Client: My target is a VOC domain-containing protein, or possibly one domain of it. The site spans several strands and their neighbouring loops.

Target: MNPVIHFEMPYEDRERMAAFYRSAFGWQTQMLGPEMGNYVLATTTETETGDRGPTQPGAINGGFYGKHPDWPAQHPSVVIGVDDIRAAMEKVSASGGQVLGEPMEIPGVGHYVSFMDPEGNRVSMLQPLPRG

Starting binder, an 86-residue minibinder: DKKEKRKKKKKRLKIFKKQLKAFKKYFKNSSLSYQDLFRILILAFEGFYNILQDNDDDDDDEVEKIIDDIKSLFREIFKVIKKKSK

Modelled complex:
Amino acid sequence: MNPVIHFEMPYEDRERMAAFYRSAFGWQTQMLGPEMGNYVLATTTETETGDRGPTQPGAINGGFYGKHPDWPAQHPSVVIGVDDIRAAMEKVSASGGQVLGEPMEIPGVGHYVSFMDPEGNRVSMLQPLPRG
Amino acid sequence: DKKEKRKKKKKRLKIFKKQLKAFKKYFKNSSLSYQDLFRILILAFEGFYNILQDNDDDDDDEVEKIIDDIKSLFREIFKVIKKKSK
């Protein structure tokens, strides 16, 4: 079973988005500057120091990105953790999805690739670096 | 113990910096959409941020250089998007 490990959502008004999730759900946000695309880091649950991740089972953290008129998929999305990204790519294709390009090794994180599911959602999967 | 943690952080930063150099080359030559490149770059930054959170020492000049490299990649994404959106 492969869990969701990260989420991403679009915003139009960064301050309005942050105030809403803080007020309604107690989320914390960290606003990055324009040199980092005005991204917002969202903390929904406490995390342990190191590679241990969230302290609550099933909880995930994520972020918010600003809408851009030319980007094709501006809706909530998730990142699915996988054990072997090449095997997962084969399963996605065999199950009716479309892998989008080749995996990219992300510094400090792992191997990442996006895909379209059979419903037309743009989703991603990540093979994390080994722990310990 | 503090020396061990510092040595581990320095090693992780060295590895990250090497990976970032390779990443920059792939990034410049990629046929991926700029939305995907942005998402990938955000994940790279989050991975870097986690390295900093694991250690109490955050006054390293290497940290600033890595941040500057990441910022330059964000600028590249948005410069290219601006040109192509016209």

Consultant: The binder's second helix lies across the site, flanked by its first and third. All structures and binding changes here are computed, not measured. We compare each mutant with the incumbent, the best design so far. Swapped residues are the binder's, and the residues they touch are the target's.

Client: Take Ile40Leu, Phe74Met and Ser85His. Ile40 packs against Met104, Ile106 and Tyr112, Phe74 against Glu35 and Met36, and Ser85 grazes Asp70. How does binding strength respond?

Consultant: It is predicted to decrease, with no reliable placement on the target. Reshaping two hydrophobic contacts may spoil the fit.

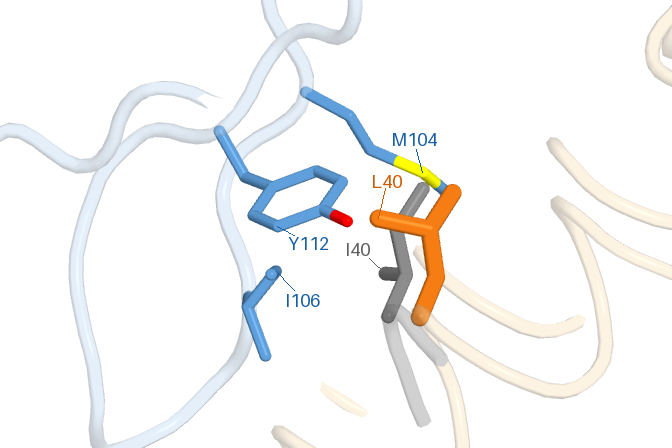
Ile40Leu beside target Met104, Ile106 and Tyr112, with the old side chain gray, the new one orange and target residues blue. Each close-up shows one of several predicted models, with close polar atoms joined by dashes; the text follows the consensus of the predictions, so the two can differ.

Client: Do Arg39Lys, Ala44Glu and Tyr49Leu favour binding? Arg39 forms a salt bridge with Glu8, Ala44 brushes Ile106 and Pro107, and Tyr49 hydrogen-bonds to Gln30.

Consultant: They are predicted to disfavour it, and the pose is uncertain. Glutamate beside a greasy loop could be costly, though no swap is isolated.

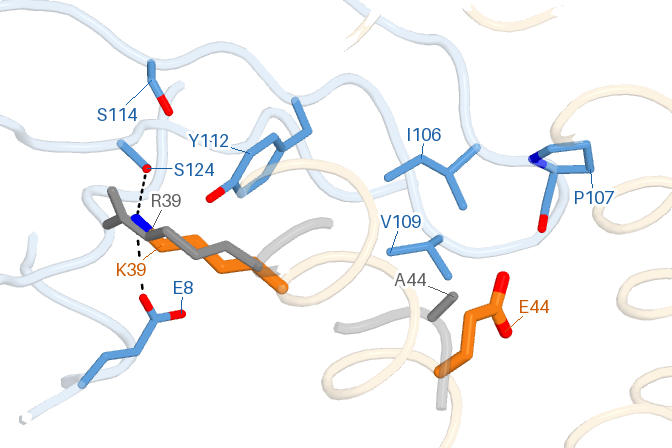
Arg39Lys and Ala44Glu near target Glu8, Ile106 and Pro107.

Client: Are Phe16Val, Tyr34His, Gln35Asp and Phe38Tyr favourable or unfavourable? Phe16 rests on Pro107 and Gly108. The others all reach Trp71, Tyr34 only faintly; Gln35 also bonds to Ala73's backbone, and Phe38 meets Gly37 and Tyr39.

Consultant: Unfavourable, as modelled, with no dependable pose. Valine may be too small to cover the proline loop.

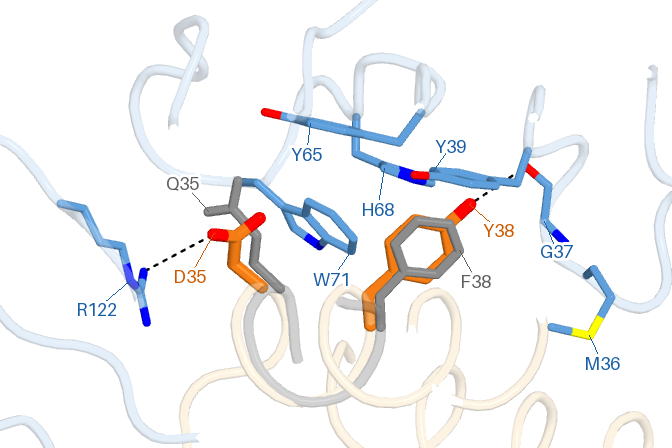
Phe38Tyr and Gln35Asp near target Tyr39, Trp71 and Arg122.

Client: Asp36Gln, Phe38Trp, Lys71Gln and Phe74Tyr: tighter, looser or the same? Asp36 bonds to Ser114 and pairs with Arg122, Phe38 sits against Gly37, Tyr39 and Trp71, and Lys71 and Phe74 meet Glu35 and Met36.

Consultant: Looser, by prediction, and the complex is unsettled. Removing the charge opposite the target's Arg122 is one plausible cause.

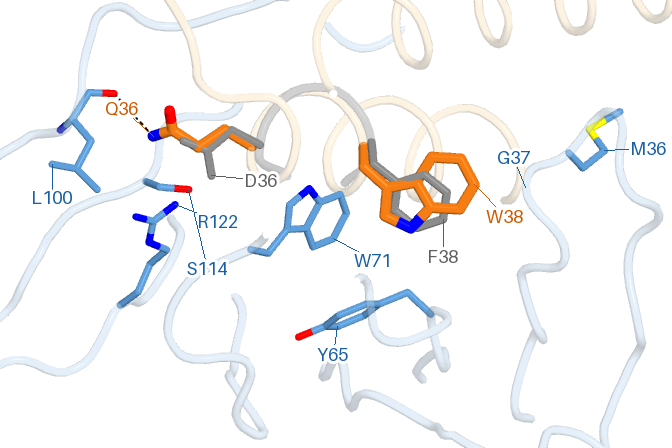
Phe38Trp and Asp36Gln near target Trp71, Ser114 and Arg122.

Client: How would you categorise Leu32Asn? This binder loop residue skims Leu100, Gly101 and Met104.

Consultant: Affinity-neutral in the prediction. Asparagine bonds to the target's Glu102 backbone, perhaps merely replacing bonds to water. The starting design remains the incumbent.

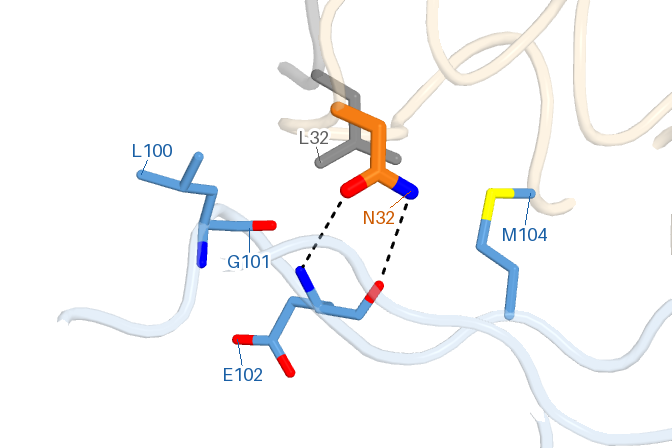
Leu32Asn among target Leu100, Gly101, Glu102 and Met104.

Client: What is the impact of Ile42Arg with Phe45Ala? Ile42 touches Tyr39, and Phe45 covers the target's Leu32 and Met36.

Consultant: Predicted binding strength increases, and both swaps carry forward. Arg42 forms a salt bridge with Glu8 and lies along Tyr39 and Tyr65. Ala45 still meets Met36, while binder Phe48 and Tyr49 settle onto target Met36 and Leu32. Longer reach at 42 and less bulk at 45 may both help.

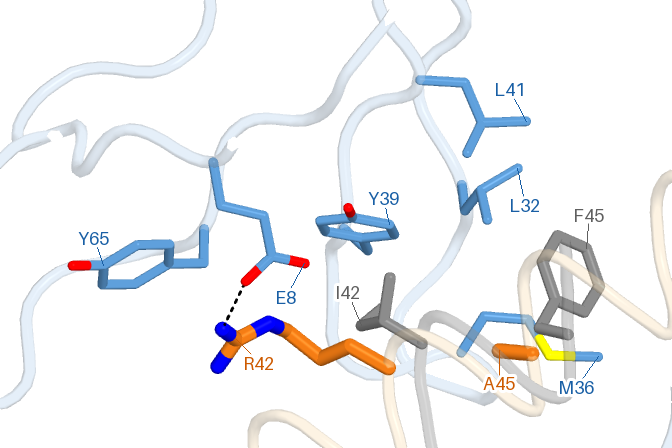
Ile42Arg and Phe45Ala near target Glu8, Leu32, Met36, Tyr39 and Tyr65.

Client: Do Arg39Leu, Leu43Ile, Ile70Tyr and Lys71Pro favour binding? Arg39 meets Glu8 and Tyr112, Leu43 meets Ile106 and Tyr112, Ile70 touches Met36, and Lys71 touches Glu35.

Consultant: They strongly disfavour it in the prediction, leaving no credible pose. Leucine cannot bond to the target's Glu8, and proline probably disrupts the third helix.

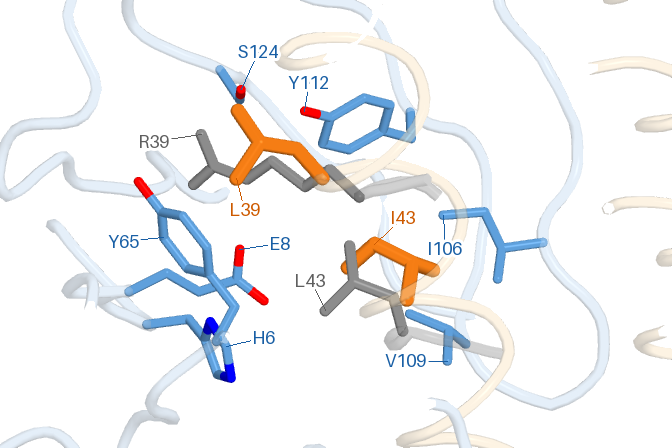
Arg39Leu and Leu43Ile, overlaid on the earlier design's pose, near target Glu8, Ile106 and Tyr112.

Client: Are Tyr26Phe, Leu32Trp, Asp36Phe and Lys71Pro favourable? Tyr26 leans on Met104, Leu32 skims the Leu100 loop, Asp36 holds Ser114 and Arg122, and Lys71 touches Glu35.

Consultant: Highly unfavourable, as computed, with the binder's position unresolved. The proline recurs, and phenylalanine cannot supply aspartate's polar bonds; either could be responsible.

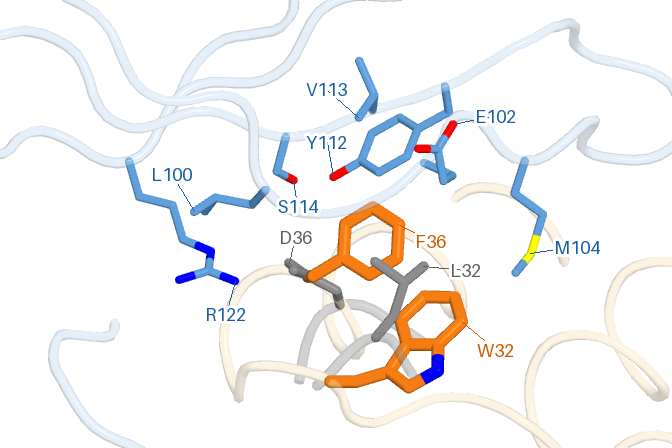
Asp36Phe and Leu32Trp, overlaid on the earlier design's pose, near target Leu100, Ser114 and Arg122.

Client: Your verdict on Arg42Tyr? Arg42 pairs with Glu8 and lies along Tyr39 and Tyr65.

Consultant: About the same predicted binding, so arginine stays. Tyrosine gives up the salt bridge but keeps both aromatic neighbours and adds Gly37. Packing can apparently stand in for charge here.

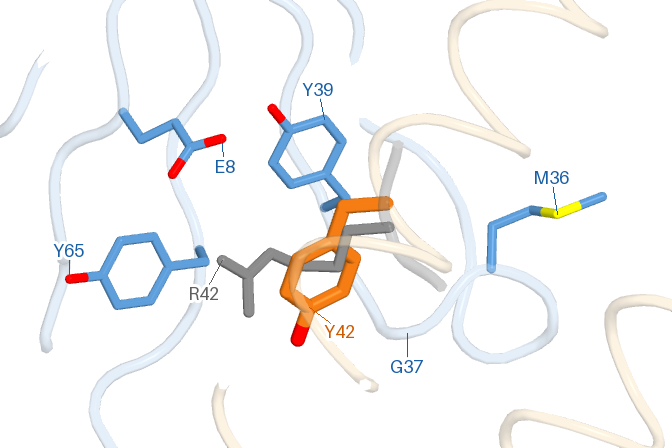
Arg42Tyr near target Glu8, Gly37, Tyr39 and Tyr65.

Client: Categorise Lys8Leu, Tyr34Phe, Ile40Trp and Arg42Trp. Lys8 has no lasting contact, Tyr34 grazes Trp71, Ile40 sits on Met104, Ile106 and Tyr112, and Arg42 meets Glu8, Tyr39 and Tyr65.

Consultant: Affinity-reducing, by prediction. Trp40 leaves Tyr112 for Glu105 and Pro107, and Trp42 trades Glu8 for Trp71. These large rings may keep the helix from seating well against the strands.

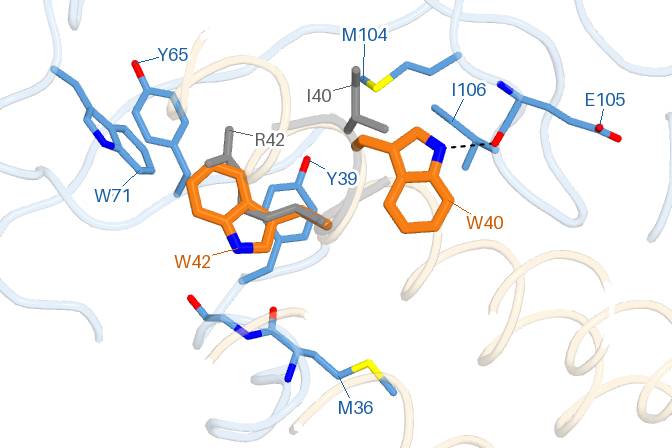
Arg42Trp and Ile40Trp near target Tyr39, Tyr65, Trp71, Met104 and Ile106.

Client: What does Leu32Ile do to binding strength? The leucine only brushes Leu100, Gly101, Glu102 and Met104.

Consultant: The computed strength decreases. Isoleucine packs against Met104, but binder Ala45 and Phe48 lose target Met36. Branching near the backbone, which leucine and asparagine lack, may shift the binder.

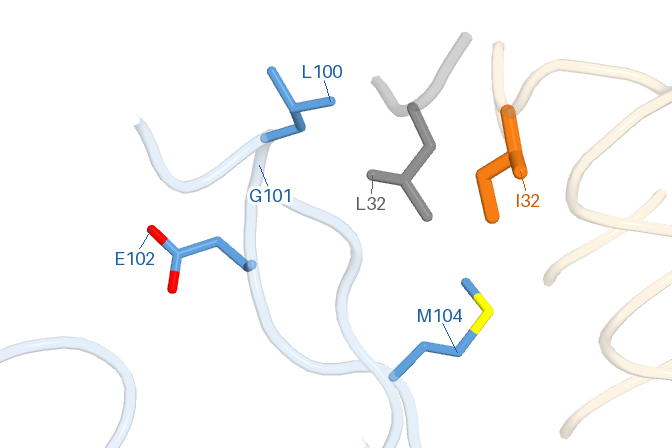
Leu32Ile beside target Leu100, Gly101, Glu102 and Met104.

Client: Do Phe27Ile, Gly47Ser, Phe74Tyr and Ile81Thr favour binding? Phe27 grazes Met104, Gly47 grazes the Pro107 loop, Phe74 meets Met36 and Gly37, and Ile81 meets His68 and Trp71.

Consultant: They are expected to disfavour it. Ser47 and Tyr74 bond to the backbones of Gly108 and Met36 respectively, while Ile27 loses Met104 and Thr81 loses His68. The new bonds may not repay the cost of burying hydroxyls.

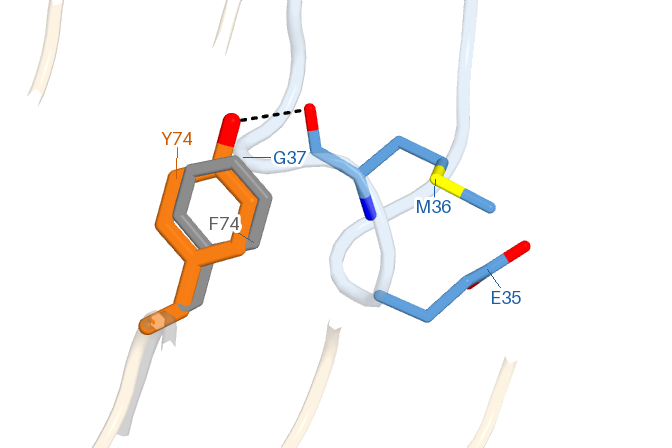
Phe74Tyr against target Glu35, Met36 and Gly37.

Client: Is Tyr26Asn favourable or unfavourable? Tyr26 packs against Met104.

Consultant: Favourable in the prediction, making this the incumbent. Asn26 hardly reaches Met104, while binder Phe38, Glu46 and Phe74 gain packing on target Gly37, His6 and Glu35, respectively. Losing the ring may let the binder resettle, but contacts are lost too, and they do not clearly explain the gain.

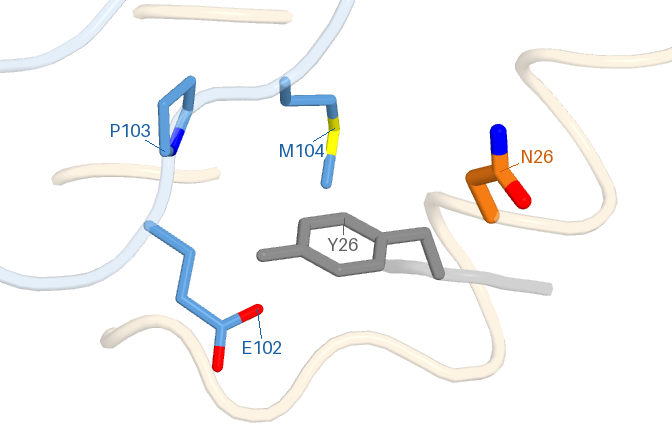
Tyr26Asn near target Glu102, Pro103 and Met104.

Client: Glu46Asp with Phe78Leu: tighter or looser? Glu46 bonds to His6 and Tyr39 and touches Leu41; Phe78 rests on Gly37.

Consultant: Looser, as modelled. Leu78 adds Glu35 and Met36, but Asp46 keeps only Leu41. Aspartate is probably too short to reach His6.

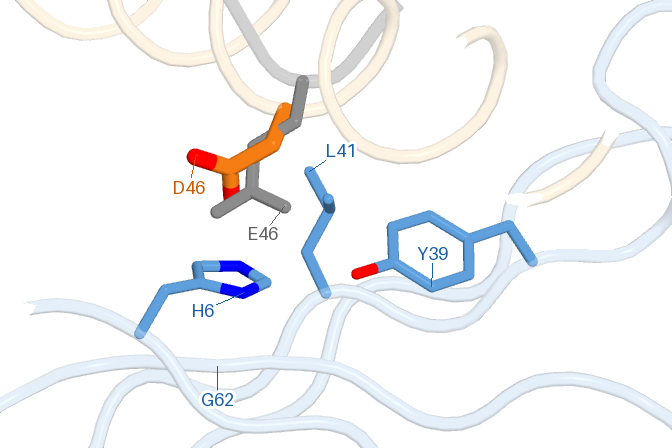
Glu46Asp near target His6, Tyr39 and Leu41.

Client: Where does Tyr49Gln fall? Tyr49 lies on the target's Leu32 and Leu41.

Consultant: It is predicted to be affinity-reducing. Glutamine keeps both neighbours and bonds to Gln30, but binder Glu46 loses its bond to target Tyr39. A broad ring likely covers those leucines better than an amide.

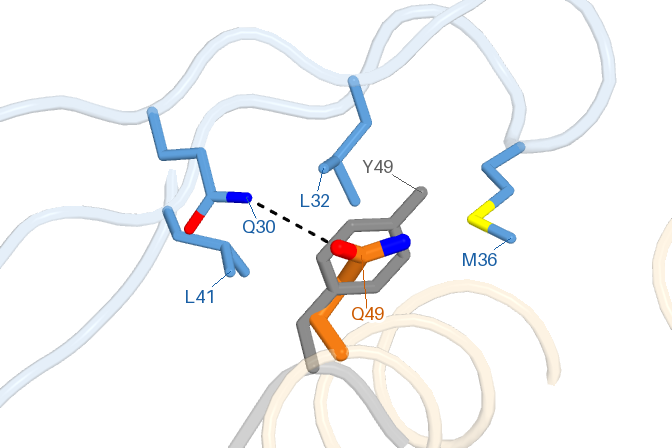
Tyr49Gln among target Gln30, Leu32, Met36 and Leu41.

Client: Identify the impact of Gln35Ala, Arg39Gln and Ile40Met. Gln35 touches Trp71 and bonds to Pro72's backbone. Arg39 pairs with Glu8 but sits near the positive Arg122. Ile40 meets Met104, Ile106 and Tyr112.

Consultant: Predicted binding strength increases, and all three join the incumbent. Gln39 hydrogen-bonds to Glu8, Tyr112, Arg122 and Ser124, Met40 keeps isoleucine's partners, and Ala35 makes only faint contact. A neutral amide plausibly suits this mixed-charge patch, avoiding repulsion while bonding as leucine cannot, though its share of the gain is unknown.

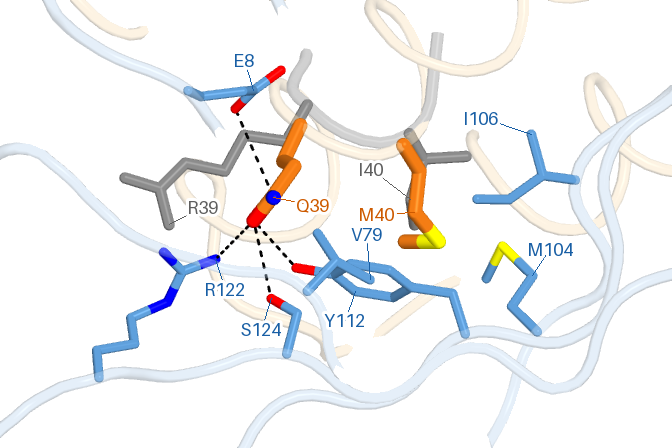
Arg39Gln and Ile40Met near target Glu8, Met104, Ile106, Tyr112, Arg122 and Ser124.

Client: Do Tyr34Val, Leu41His, Glu46Met and Gln53Asn favour binding? Tyr34 grazes Trp71, Glu46 bonds to His6 and touches the target's Leu41, and binder Leu41 and Gln53 have no lasting contacts.

Consultant: They are predicted to favour it, and all are kept. Met46 packs against His6 and Leu41, His41 reaches Met36, Asn53 bonds to Gln30, and Val34 stays clear. Methionine's fit suggests that length matters more than charge at 46, but the swaps share the credit.

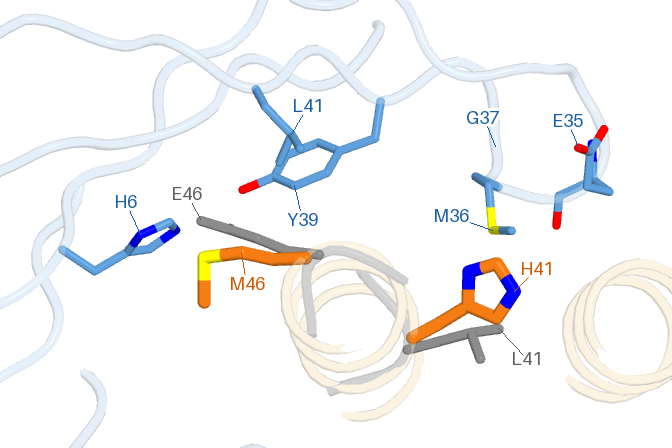
Glu46Met and Leu41His near target His6, Met36 and Leu41.

Client: Which design is best overall?

Consultant: That mutant, with a confidently modelled interface and far better predicted binding than the start.

Final binder: DKKEKRKKKKKRLKIFKKQLKAFKKNFKNSSLSVADLFQMHRLAAMGFYNILNDNDDDDDDEVEKIIDDIKSLFREIFKVIKKKSK

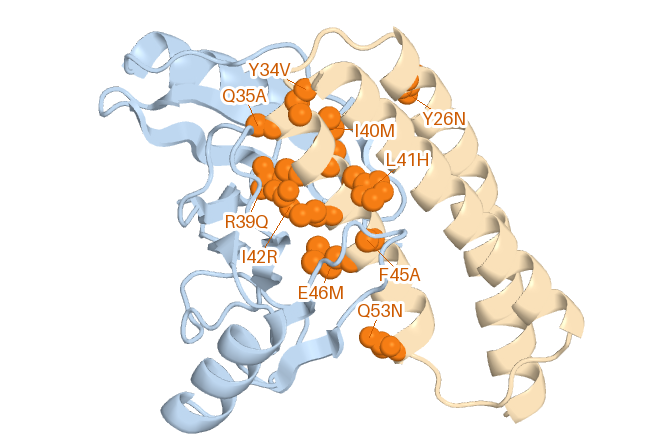
The final complex, with the target pale blue, the binder pale orange and side chains that differ from the start as orange spheres.

Client: So what does this target want from a binder?

Consultant: The predictions favour a polar centre on the second helix: Asp36 facing target Ser114 and Arg122, neutral Gln39 bonding to Glu8, Tyr112 and Ser124, and arginine or tyrosine at 42 against Tyr39 and Tyr65.

Around it they favour hydrophobic cover. Binder Met40 and Leu43 lie on target Ile106 and Tyr112, Met46 reaches His6, and Tyr49 covers the target's Leu32 and Leu41. On the flanks, binder Phe16 and Phe23 meet the target's Pro107 loop, and Phe74 meets Met36. Smaller residues suit binder position 26 and, probably, 45.

They argue against isoleucine at binder position 32 and glutamine at 49. More tentatively, since these swaps come in groups, avoid proline in the third helix, losing Asp36, tryptophan at 40 and 42, and a short side chain at 46.